# Shaping a nanobody against ferrous iron transport protein A

The surface covered by this nanobody, on ferrous iron transport protein A from Gammaproteobacteria, combined a largely hydrophobic helix with a neighbouring strand and a loop bearing charged side chains.

Target sequence: MIKAVFSLLPNILAKLSSSKNQTTIQNRQVKKLYNAELSRMYTIENVASNDPKMNDFLFTLGCFKGQQVTLISHLSGNYVIAVKDARYSIDADLAKAIILV

Starting nanobody: QVQLVESGGGSVQAGGSLRLSCAASGTTLSDYVLGWFRQAPGKEREGVAALFASRGRTYYADSVKGRFTVSLDNAKNTVYLQMNSLKPEDTALYYCAAREVPEGGVSGYGDKIYWGQGTQVTVSA

Here is the predicted structure of the unmutated complex.
């Protein structure tokens, strides 16, 4: 149990959180808004989706490289985000398109 | 019903300046997010600058910060993009875009974005 601190802890945390979060942190792992920590301010690294209309739309919300965003809450596929002083409720597809640093 | 018409594109040498205009009809722009986008040949369209008209809030892509300025003239219902210190990599077809900002936020990306026809900017070395 205690010995999970070095080598087993990431695996245990991943298993304990598998019902909530499938993302495993690795050197190449990309953090996205949909699995971000609540109430933590992040900087947007990129907006990436296969739908150019979605990327354009996110730009009009202020969601693009270099801007800051905070995940306020999420429930049932709705993500409440804050961009500067504005709050938006976005769906999971939009939240998955926002890449964080 | 909303129509956007860009103008002011052209050819300029590196280091030069241009001012793009986007005149709107069919609505007033005060309730819109006004954006400038560009698309270079063989590249995806990218956002350049945005203006949230109701609060005067502006955003700029990192590649244009300090060089480009977006502004709105409410009396002329026209948004501008002042482009200074132009570089060859700024060469692109520039589009004006407008999206209405509903109170209460956004659930999906279904809201309509109105686009202009585009105006060409060419920056030679």
């Amino acid at each position: 149990m205690i010995k999970a601190v070095f080598s087993l802890l990431p695996n245990i945390l991943a298993k304990l959180s598998s019902s909530k979060n499938q993302t495993t942190i690795q050197n190449r792992q990309v953090k996205k808004l949909y699995n971000a920590e609540l109430s933590r301010m992040y900087t947007i690294e990129n907006v990436a989706s296969n739908d150019p209309k979605m990327n354009d739309f996110l730009f009009t919300l202020g969601c693009f490289k270099g801007q800051q965003v905070t995940l306020i809450s999420h429930l049932s596929g709705n993500y409440v985000i804050a961009v500067k002083d504005a709050r938006y409720s976005i769906d999971a597809d939009l939240a998955k398109a926002i890449i964080l640093v | 019903q909303v129509q956007l018409v860009e103008s002011g594109g052209g050819s300029v040498q590196a280091g030069g300046s241009l001012r793009l205009s986007c005149a709107a009809s069919g609505t007033t722009l005060s309730d819109y997010v006004l954006g400038w986008f560009r698309q270079a040949p063989g590249k995806e369209r990218e956002g350049v600058a945005a203006l949230f008209a109701s609060r005067g809030r502006t955003y700029y892509a990192d590649s244009v910060k300090g060089r480009f300025t977006v502004s709105l003239d409410n009396a002329k219902n026209t948004v501008y993009l002042q482009m200074n210190s132009l570089k060859p990599e700024d060469t692109a077809l520039y589009y004006c875009a407008a999206r209405e900002v509903p109170e209460g936020g956004v659930s999906g990306y279904g809201d309509k974005i109105y686009w202009g026809q585009g105006t060409q900017v060419t920056v030679s070395a």

Residues are numbered sequentially along each chain, not by an antibody scheme. All structures and outcomes here are computational predictions, with no experiment to confirm them.

At the start, the binder's third variable loop, CDR3, surrounded the target's helical Phe57 and reached its strand at Ser89. CDR2 lay against target Leu61, Phe64 and Lys84, while Val33 of CDR1 touched target Thr60. From the framework, Phe37 and Trp115 rested on the helix, and Arg45 formed a salt bridge with target Asp56.

Each round edited the best design so far, called the reference, and was compared with it. Edited positions always belong to the binder.

## Round 1: Ser107Leu/Asp111Asn

With Ser107Leu/Asp111Asn, both in CDR3, computed binding stayed about level. Ser107 had only grazed the target's strand, whereas leucine packed against target Phe57 and Tyr88 and formed backbone hydrogen bonds with Ser89 and Asp91. Asn111 kept the aspartate's contact with Phe57. Binder Tyr109, however, lost target Phe57 and Leu94, which may have offset the gains. The starting design remained the reference.

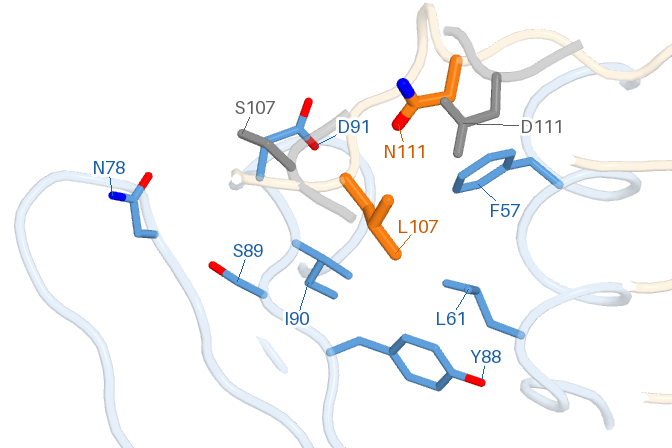
Ser107Leu/Asp111Asn near target Phe57, Tyr88 and Ser89, with old side chains gray, new ones orange and target residues blue. In every panel, a dashed line is a polar contact in that particular model; only those that persist from model to model count as bonds in the text.

## Round 2: Asp31Thr/Arg99Asp

Asp31Thr/Arg99Asp sent computed binding sharply down. Asp31 in CDR1 had no stable contact, but Arg99 in CDR3 had packed against target Phe57 and Thr60 and hydrogen-bonded to the threonine's side chain and backbone. Short, negative aspartate offers neither that reach nor those donors, making it the likelier cause. The variant could not be placed reliably and was dropped.

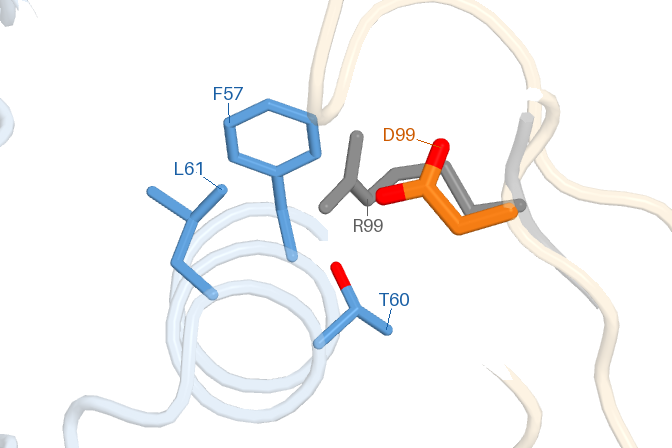
Arg99Asp beside target Phe57 and Thr60, with the variant laid onto the earlier pose.

## Round 3: Arg99Ile/Tyr109Ile

Computed binding went far down with Arg99Ile/Tyr109Ile. Isoleucine could reproduce neither Arg99's hydrogen bonds to target Thr60 nor Tyr109's to target Asp51, and it lacks the ring that had covered Met54, Phe57 and Leu94. Hydrophobicity alone seemed insufficient, although no dependable pose emerged and the two effects could not be separated. Neither edit was kept.

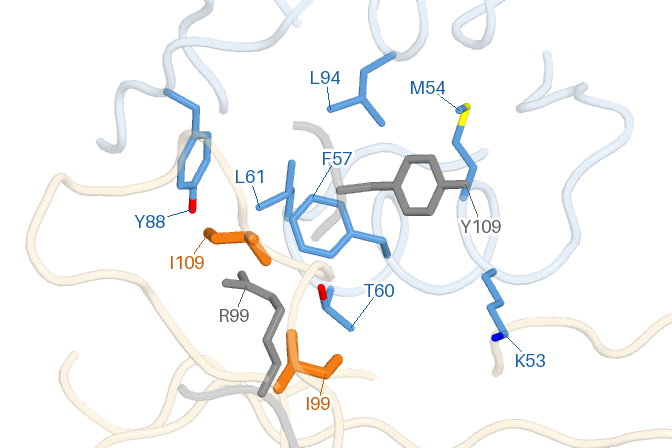
Arg99Ile/Tyr109Ile near target Met54, Phe57 and Thr60, superimposed on the earlier pose.

## Round 4: Val33Ser/Asp111Val

For Val33Ser/Asp111Val, computed binding went down. Val33 had offered a nonpolar surface to target Thr60, and Asp111 had leaned on target Phe57. Smaller, polar serine may have covered the threonine poorly, or branched valine may have disturbed CDR3. The variant's placement was too uncertain to decide, and the reference stood.

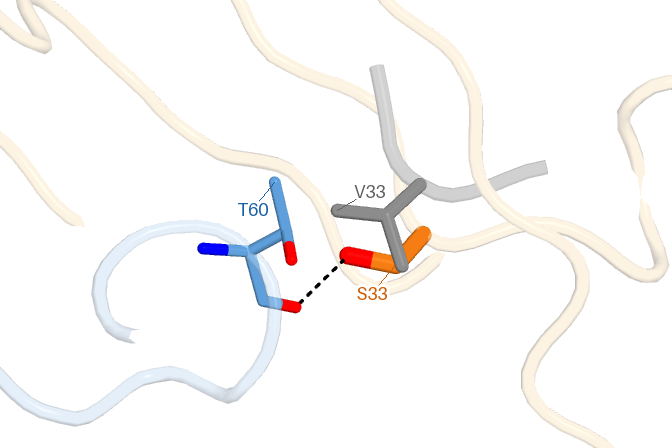
Val33Ser next to target Thr60.

## Round 5: Tyr109Phe/Asp111Arg

Tyr109Phe/Asp111Arg left computed binding essentially unchanged. Without the hydroxyl, binder residue 109 lost its hydrogen bond to target Asp51, and its ring now packed only on Met54. Arg111 still touched target Phe57 despite the reversed charge. Unless the edits compensated for each other, neither that hydrogen bond nor the negative charge was essential. The pair was set aside.

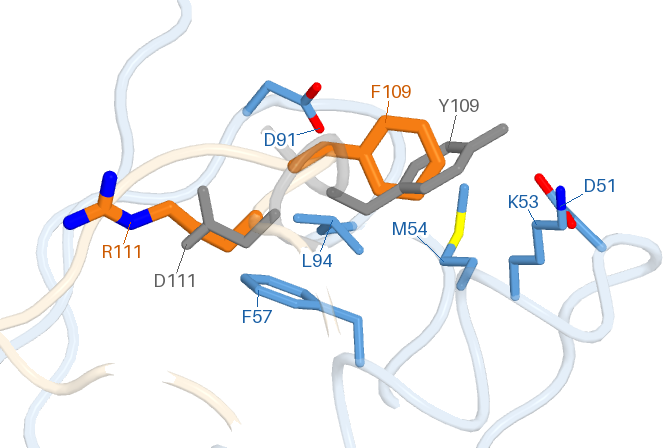
Tyr109Phe/Asp111Arg near target Asp51, Met54 and Phe57.

## Round 6: Tyr59Asp/Ser107Arg

Tyr59Asp/Ser107Arg drove computed binding strongly up. In CDR2, Tyr59 had lain against target Gly62, Phe64 and Lys84. Aspartate kept the Phe64 contact and formed a salt bridge with Lys84, plausibly a better partner for lysine than an uncharged ring. Arg107 made a backbone hydrogen bond with target Ser89, and binder Arg57 gained one to the backbone of target Leu61. The credit could not be divided, and both edits entered the reference.

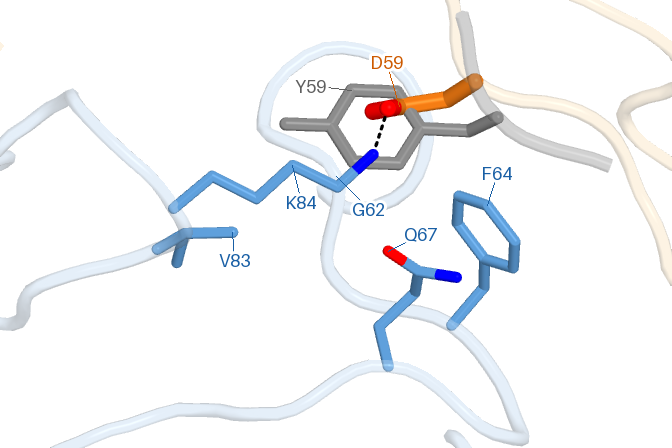
Tyr59Asp beside target Phe64 and Lys84.

## Round 7: Val33Ala/Phe52Val

Under Val33Ala/Phe52Val, computed binding went steeply down. Binder Val33 and the CDR2 residue Phe52 had both covered target Thr60, with the ring also reaching Leu61. Shrinking both probably left this end of the helix poorly packed, though no trustworthy pose was available to show it. The edits were discarded.

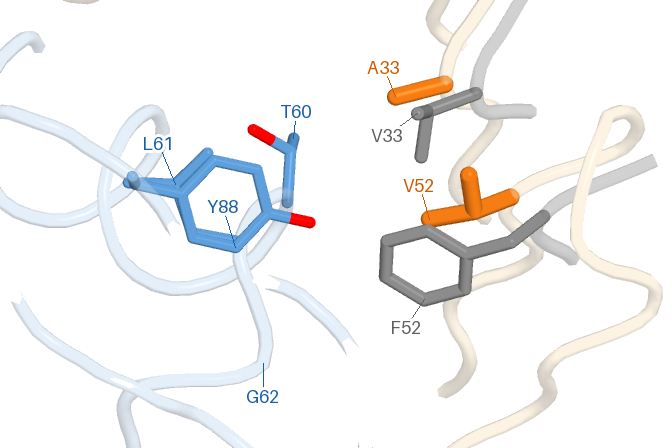
Val33Ala/Phe52Val near target Thr60 and Leu61.

## Round 8: Pro102Gly/Ile113Leu

Computed binding went up with Pro102Gly/Ile113Leu, both in CDR3. Position 102 made no lasting contact before or after. Ile113 had touched target Asp56 and Phe57, while leucine touched only Asp56 and binder Lys112 moved against Phe57. Binder Arg55 also gained a salt bridge with target Asp85. Glycine's flexibility or leucine's different branching may have let the loop settle, but the contacts gave no clear explanation. Both edits were carried forward.

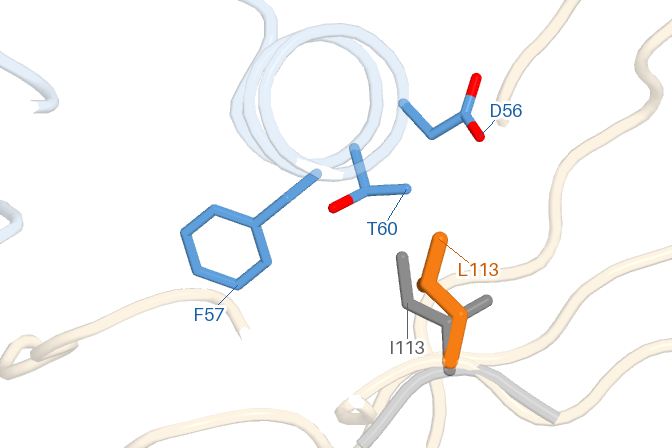
Ile113Leu beside target Asp56 and Phe57.

## Round 9: Leu34Val/Val106Leu

Leu34Val/Val106Leu moved computed binding up. Position 34 in CDR1 stayed out of contact. In the reference, Val106 had merely brushed target Ser89, but the longer leucine reached a hydrophobic patch between helix and strand, formed by Phe57, Leu61, Tyr88 and Ile90. Its backbone hydrogen-bonded with Ser89, as did that of binder Glu103, which also packed on Tyr88. Filling the patch was the likely benefit, though it was not tested alone. This variant became the reference.

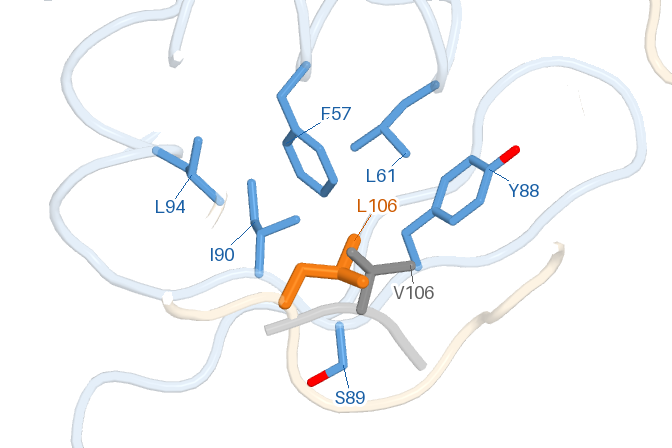
Val106Leu among target Phe57, Leu61, Tyr88 and Ile90.

## Round 10: Phe52Leu/Leu113Ile

Phe52Leu/Leu113Ile brought computed binding far down. Leu52 lost the ring's contacts with target Thr60 and Leu61, suggesting that a smaller hydrophobic group could not span the gap. Ile113 regained target Phe57, while binder Glu103 left the strand. Because the second edit undid part of round 8, it may have shared the blame. Neither was adopted.

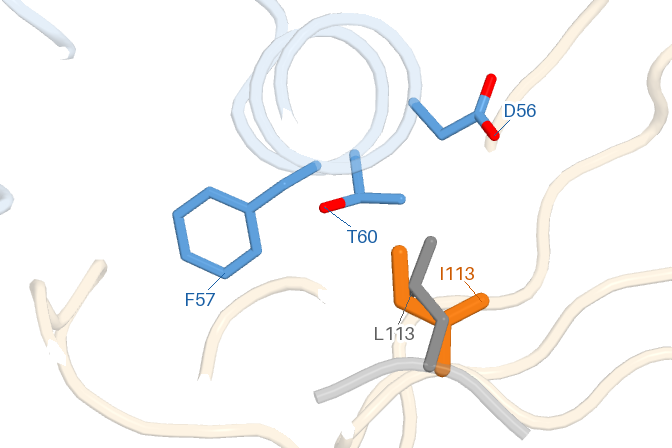
Leu113Ile near target Asp56, Phe57 and Thr60.

## Round 11: Phe52Val/Arg57Gln

With Phe52Val/Arg57Gln, computed binding went down heavily. Besides removing the ring from target Thr60 and Leu61, this replaced a CDR2 arginine that had hydrogen-bonded to the backbones of target Leu61 and Val83. Glutamine would ease the like-charge proximity to target Lys84, but is shorter and has fewer donors. No reliable pose was found, and the reference was retained.

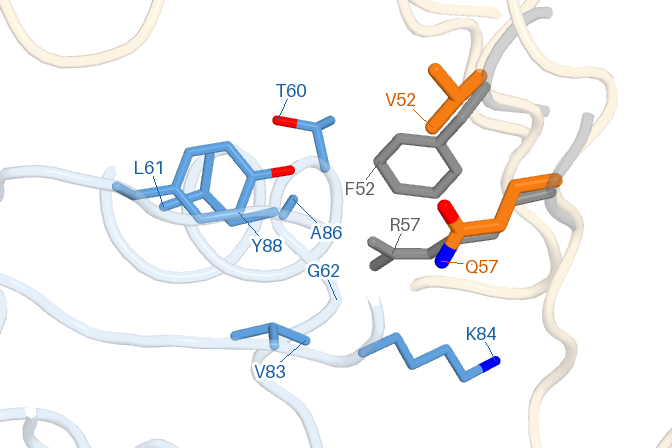
Phe52Val/Arg57Gln near target Leu61, Val83 and Lys84, overlaid on the earlier pose.

## Round 12: Gly102Arg/Leu106Ile

Gly102Arg/Leu106Ile made little difference to computed binding. Gly102 had skimmed target Tyr88, and arginine found no steady partner. Ile106 lost target Leu61 but still packed on Phe57 and Tyr88, with backbone hydrogen bonds to Ser89 and Ile90. The patch apparently accepted either isomer, and the reference stayed as it was.

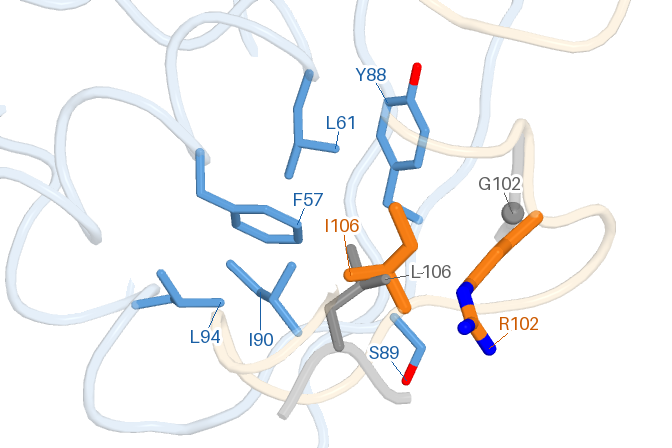
Gly102Arg/Leu106Ile near target Phe57, Tyr88 and Ile90.

## Round 13: Gly104Ala/Tyr109Trp

Computed binding held roughly steady with Gly104Ala/Tyr109Trp. Ala104 in CDR3, like the glycine, hardly met the target. Trp109 kept target Lys53, Met54 and Phe57, added Leu94, and hydrogen-bonded to Asp91 instead of Asp51. Binder Gly105 paired with the strand as Glu103 let go. These looked like even exchanges, and the edits were not kept.

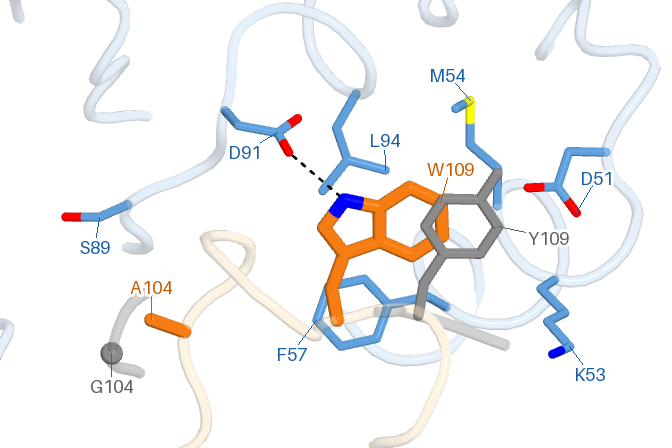
Gly104Ala/Tyr109Trp near target Met54, Phe57, Asp91 and Leu94.

## Round 14: Arg57Tyr/Arg107Ser

Arg57Tyr/Arg107Ser pushed computed binding a long way down. Tyr57 still packed on target Lys84 but lost the hydrogen bonds to the Leu61 and Val83 backbones, where arginine's donors suit carbonyl oxygens. Position 107 only grazed target Asp91 either way, which pointed toward residue 57, although binder Arg55 and Glu103 also lost contacts. The variant was rejected.

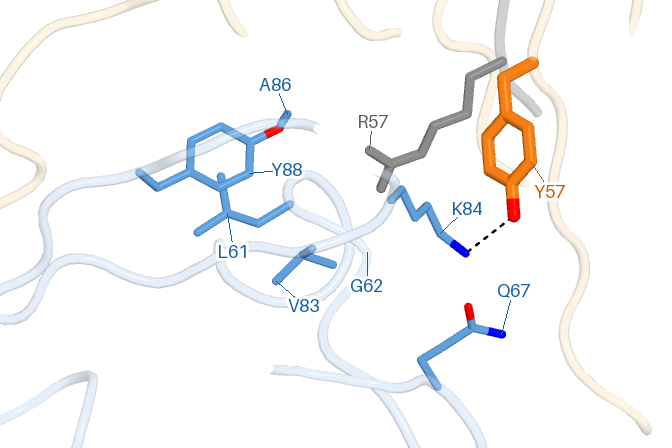
Arg57Tyr near target Leu61, Val83 and Lys84.

## Round 15: Gly104Asn/Arg107Leu

After Gly104Asn/Arg107Leu, computed binding was about the same. Asn104 had no stable contact. Leu107, unlike the arginine, entered the target's Phe57, Leu61, Tyr88 and Ile90 patch and made backbone hydrogen bonds with Ser89 and Asp91. Binder Phe52 meanwhile lost target Thr60 and Leu61. As in round 1, leucine here seemed to redistribute contacts without net gain, so the reference stood.

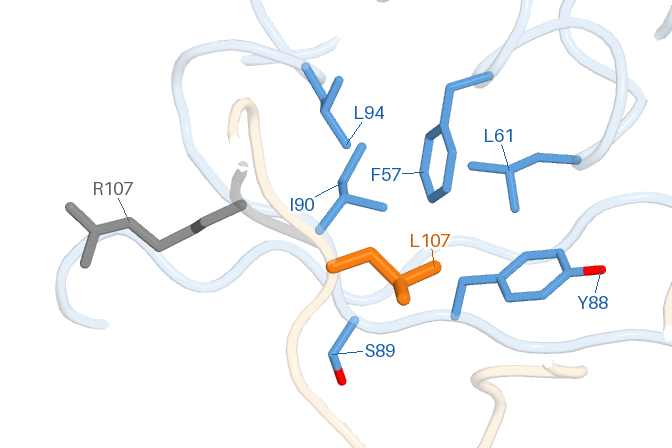
Arg107Leu among target Phe57, Leu61, Tyr88 and Ile90, with the old binder laid onto the new pose.

## Round 16: Val33Asp/Thr58Tyr

Val33Asp/Thr58Tyr took computed binding down. Asp33 traded valine's packing on target Thr60 for a hydrogen bond to Tyr88. In CDR2, Thr58 had brushed target Lys84, and tyrosine made no steady contact. Binder Phe52 also lost Thr60, while Arg55 and Arg57 lost hydrogen bonds to the target's backbone. A charge may have been unwelcome at this nonpolar contact. Both edits were dropped.

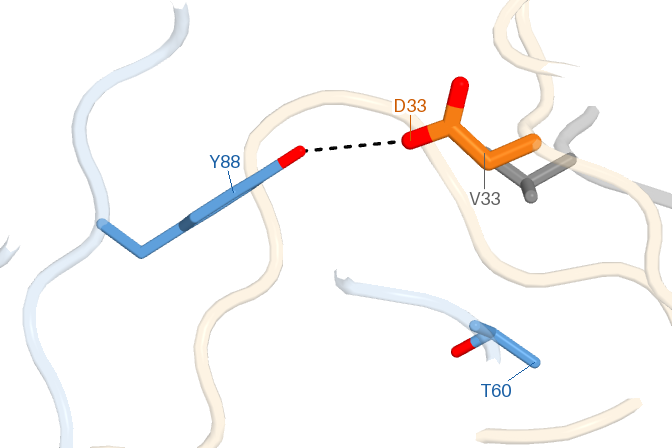
Val33Asp between target Thr60 and Tyr88.

## Round 17: Asp59Ser/Gly104Ser

Computed binding went sharply down with Asp59Ser/Gly104Ser. Ser59 kept target Phe64 but could not form the salt bridge with Lys84, and binder Arg57 lost its hydrogen bonds to the target's backbone. Position 104 remained marginal and had accepted alanine and asparagine. The aspartate was therefore the likelier loss, perhaps because it also steadied Arg57 beside the lysine. The reference was unchanged.

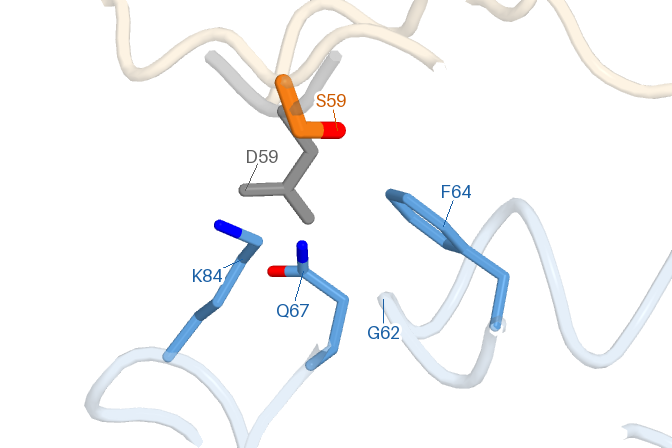
Asp59Ser beside target Phe64 and Lys84.

## Round 18: Arg55Tyr/Tyr109Glu

With Arg55Tyr/Tyr109Glu, computed binding went down. Arg55 in CDR2 had touched target Asp85 and Ala86 and hydrogen-bonded to the Asp85 backbone, while Tyr109 had covered Asp51, Lys53, Met54 and Phe57. Neither replacement held a contact, and binder Leu106 lost target Leu61 and Tyr88. Glutamate probably suited the nonpolar surface near Asp51 poorly, but either edit could have been responsible. Neither was kept.

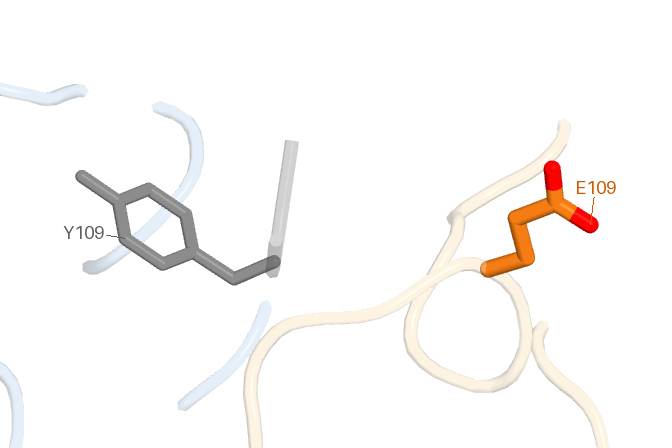
Tyr109Glu, with the old binder laid onto the new pose and no target residue close enough to draw.

## The final design and the target's preferences

The best design was the reference from round 9, carrying Leu34Val/Tyr59Asp/Pro102Gly/Val106Leu/Ser107Arg/Ile113Leu. Its computed binding was far above that of the start, and its interface was predicted with confidence.

Final nanobody: QVQLVESGGGSVQAGGSLRLSCAASGTTLSDYVVGWFRQAPGKEREGVAALFASRGRTDYADSVKGRFTVSLDNAKNTVYLQMNSLKPEDTALYYCAAREVGEGGLRGYGDKLYWGQGTQVTVSA

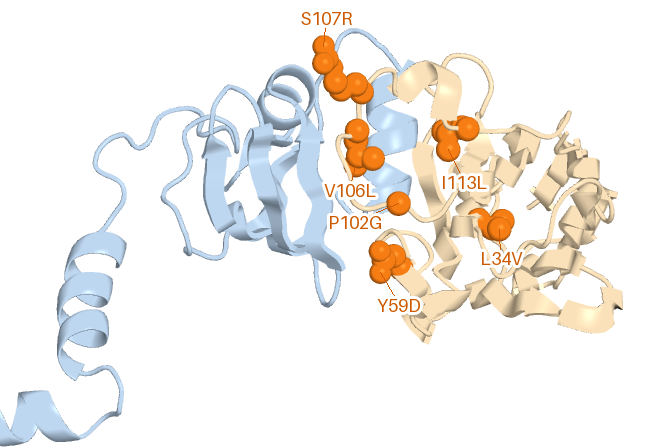
The final complex, with the target pale blue, the binder pale orange and side chains that differ from the start as orange spheres.

Because edits came in pairs, preferences at single positions remained inferences. Around the target's Thr60 and Leu61, the predictions favored nonpolar Val33, aromatic Phe52 and hydrogen-bonding Arg99. Near target Lys84, they favored negative Asp59 together with Arg57, which reached the target's backbone. Leucine or isoleucine at binder position 106 suited the patch between helix and strand, and any aromatic ring tried at 109 served beside target Met54. Framework Phe37, Arg45 and Trp115 held target Asp56 in the final model but were never varied.

Binder positions 102, 104, 107 and 111 tolerated some variety, and extra contacts there did not assure better computed binding. The predictions argued against shrinking Phe52, making position 33 smaller or polar, replacing Arg57 or Arg99, removing the charge at 59, or giving up the ring at 109.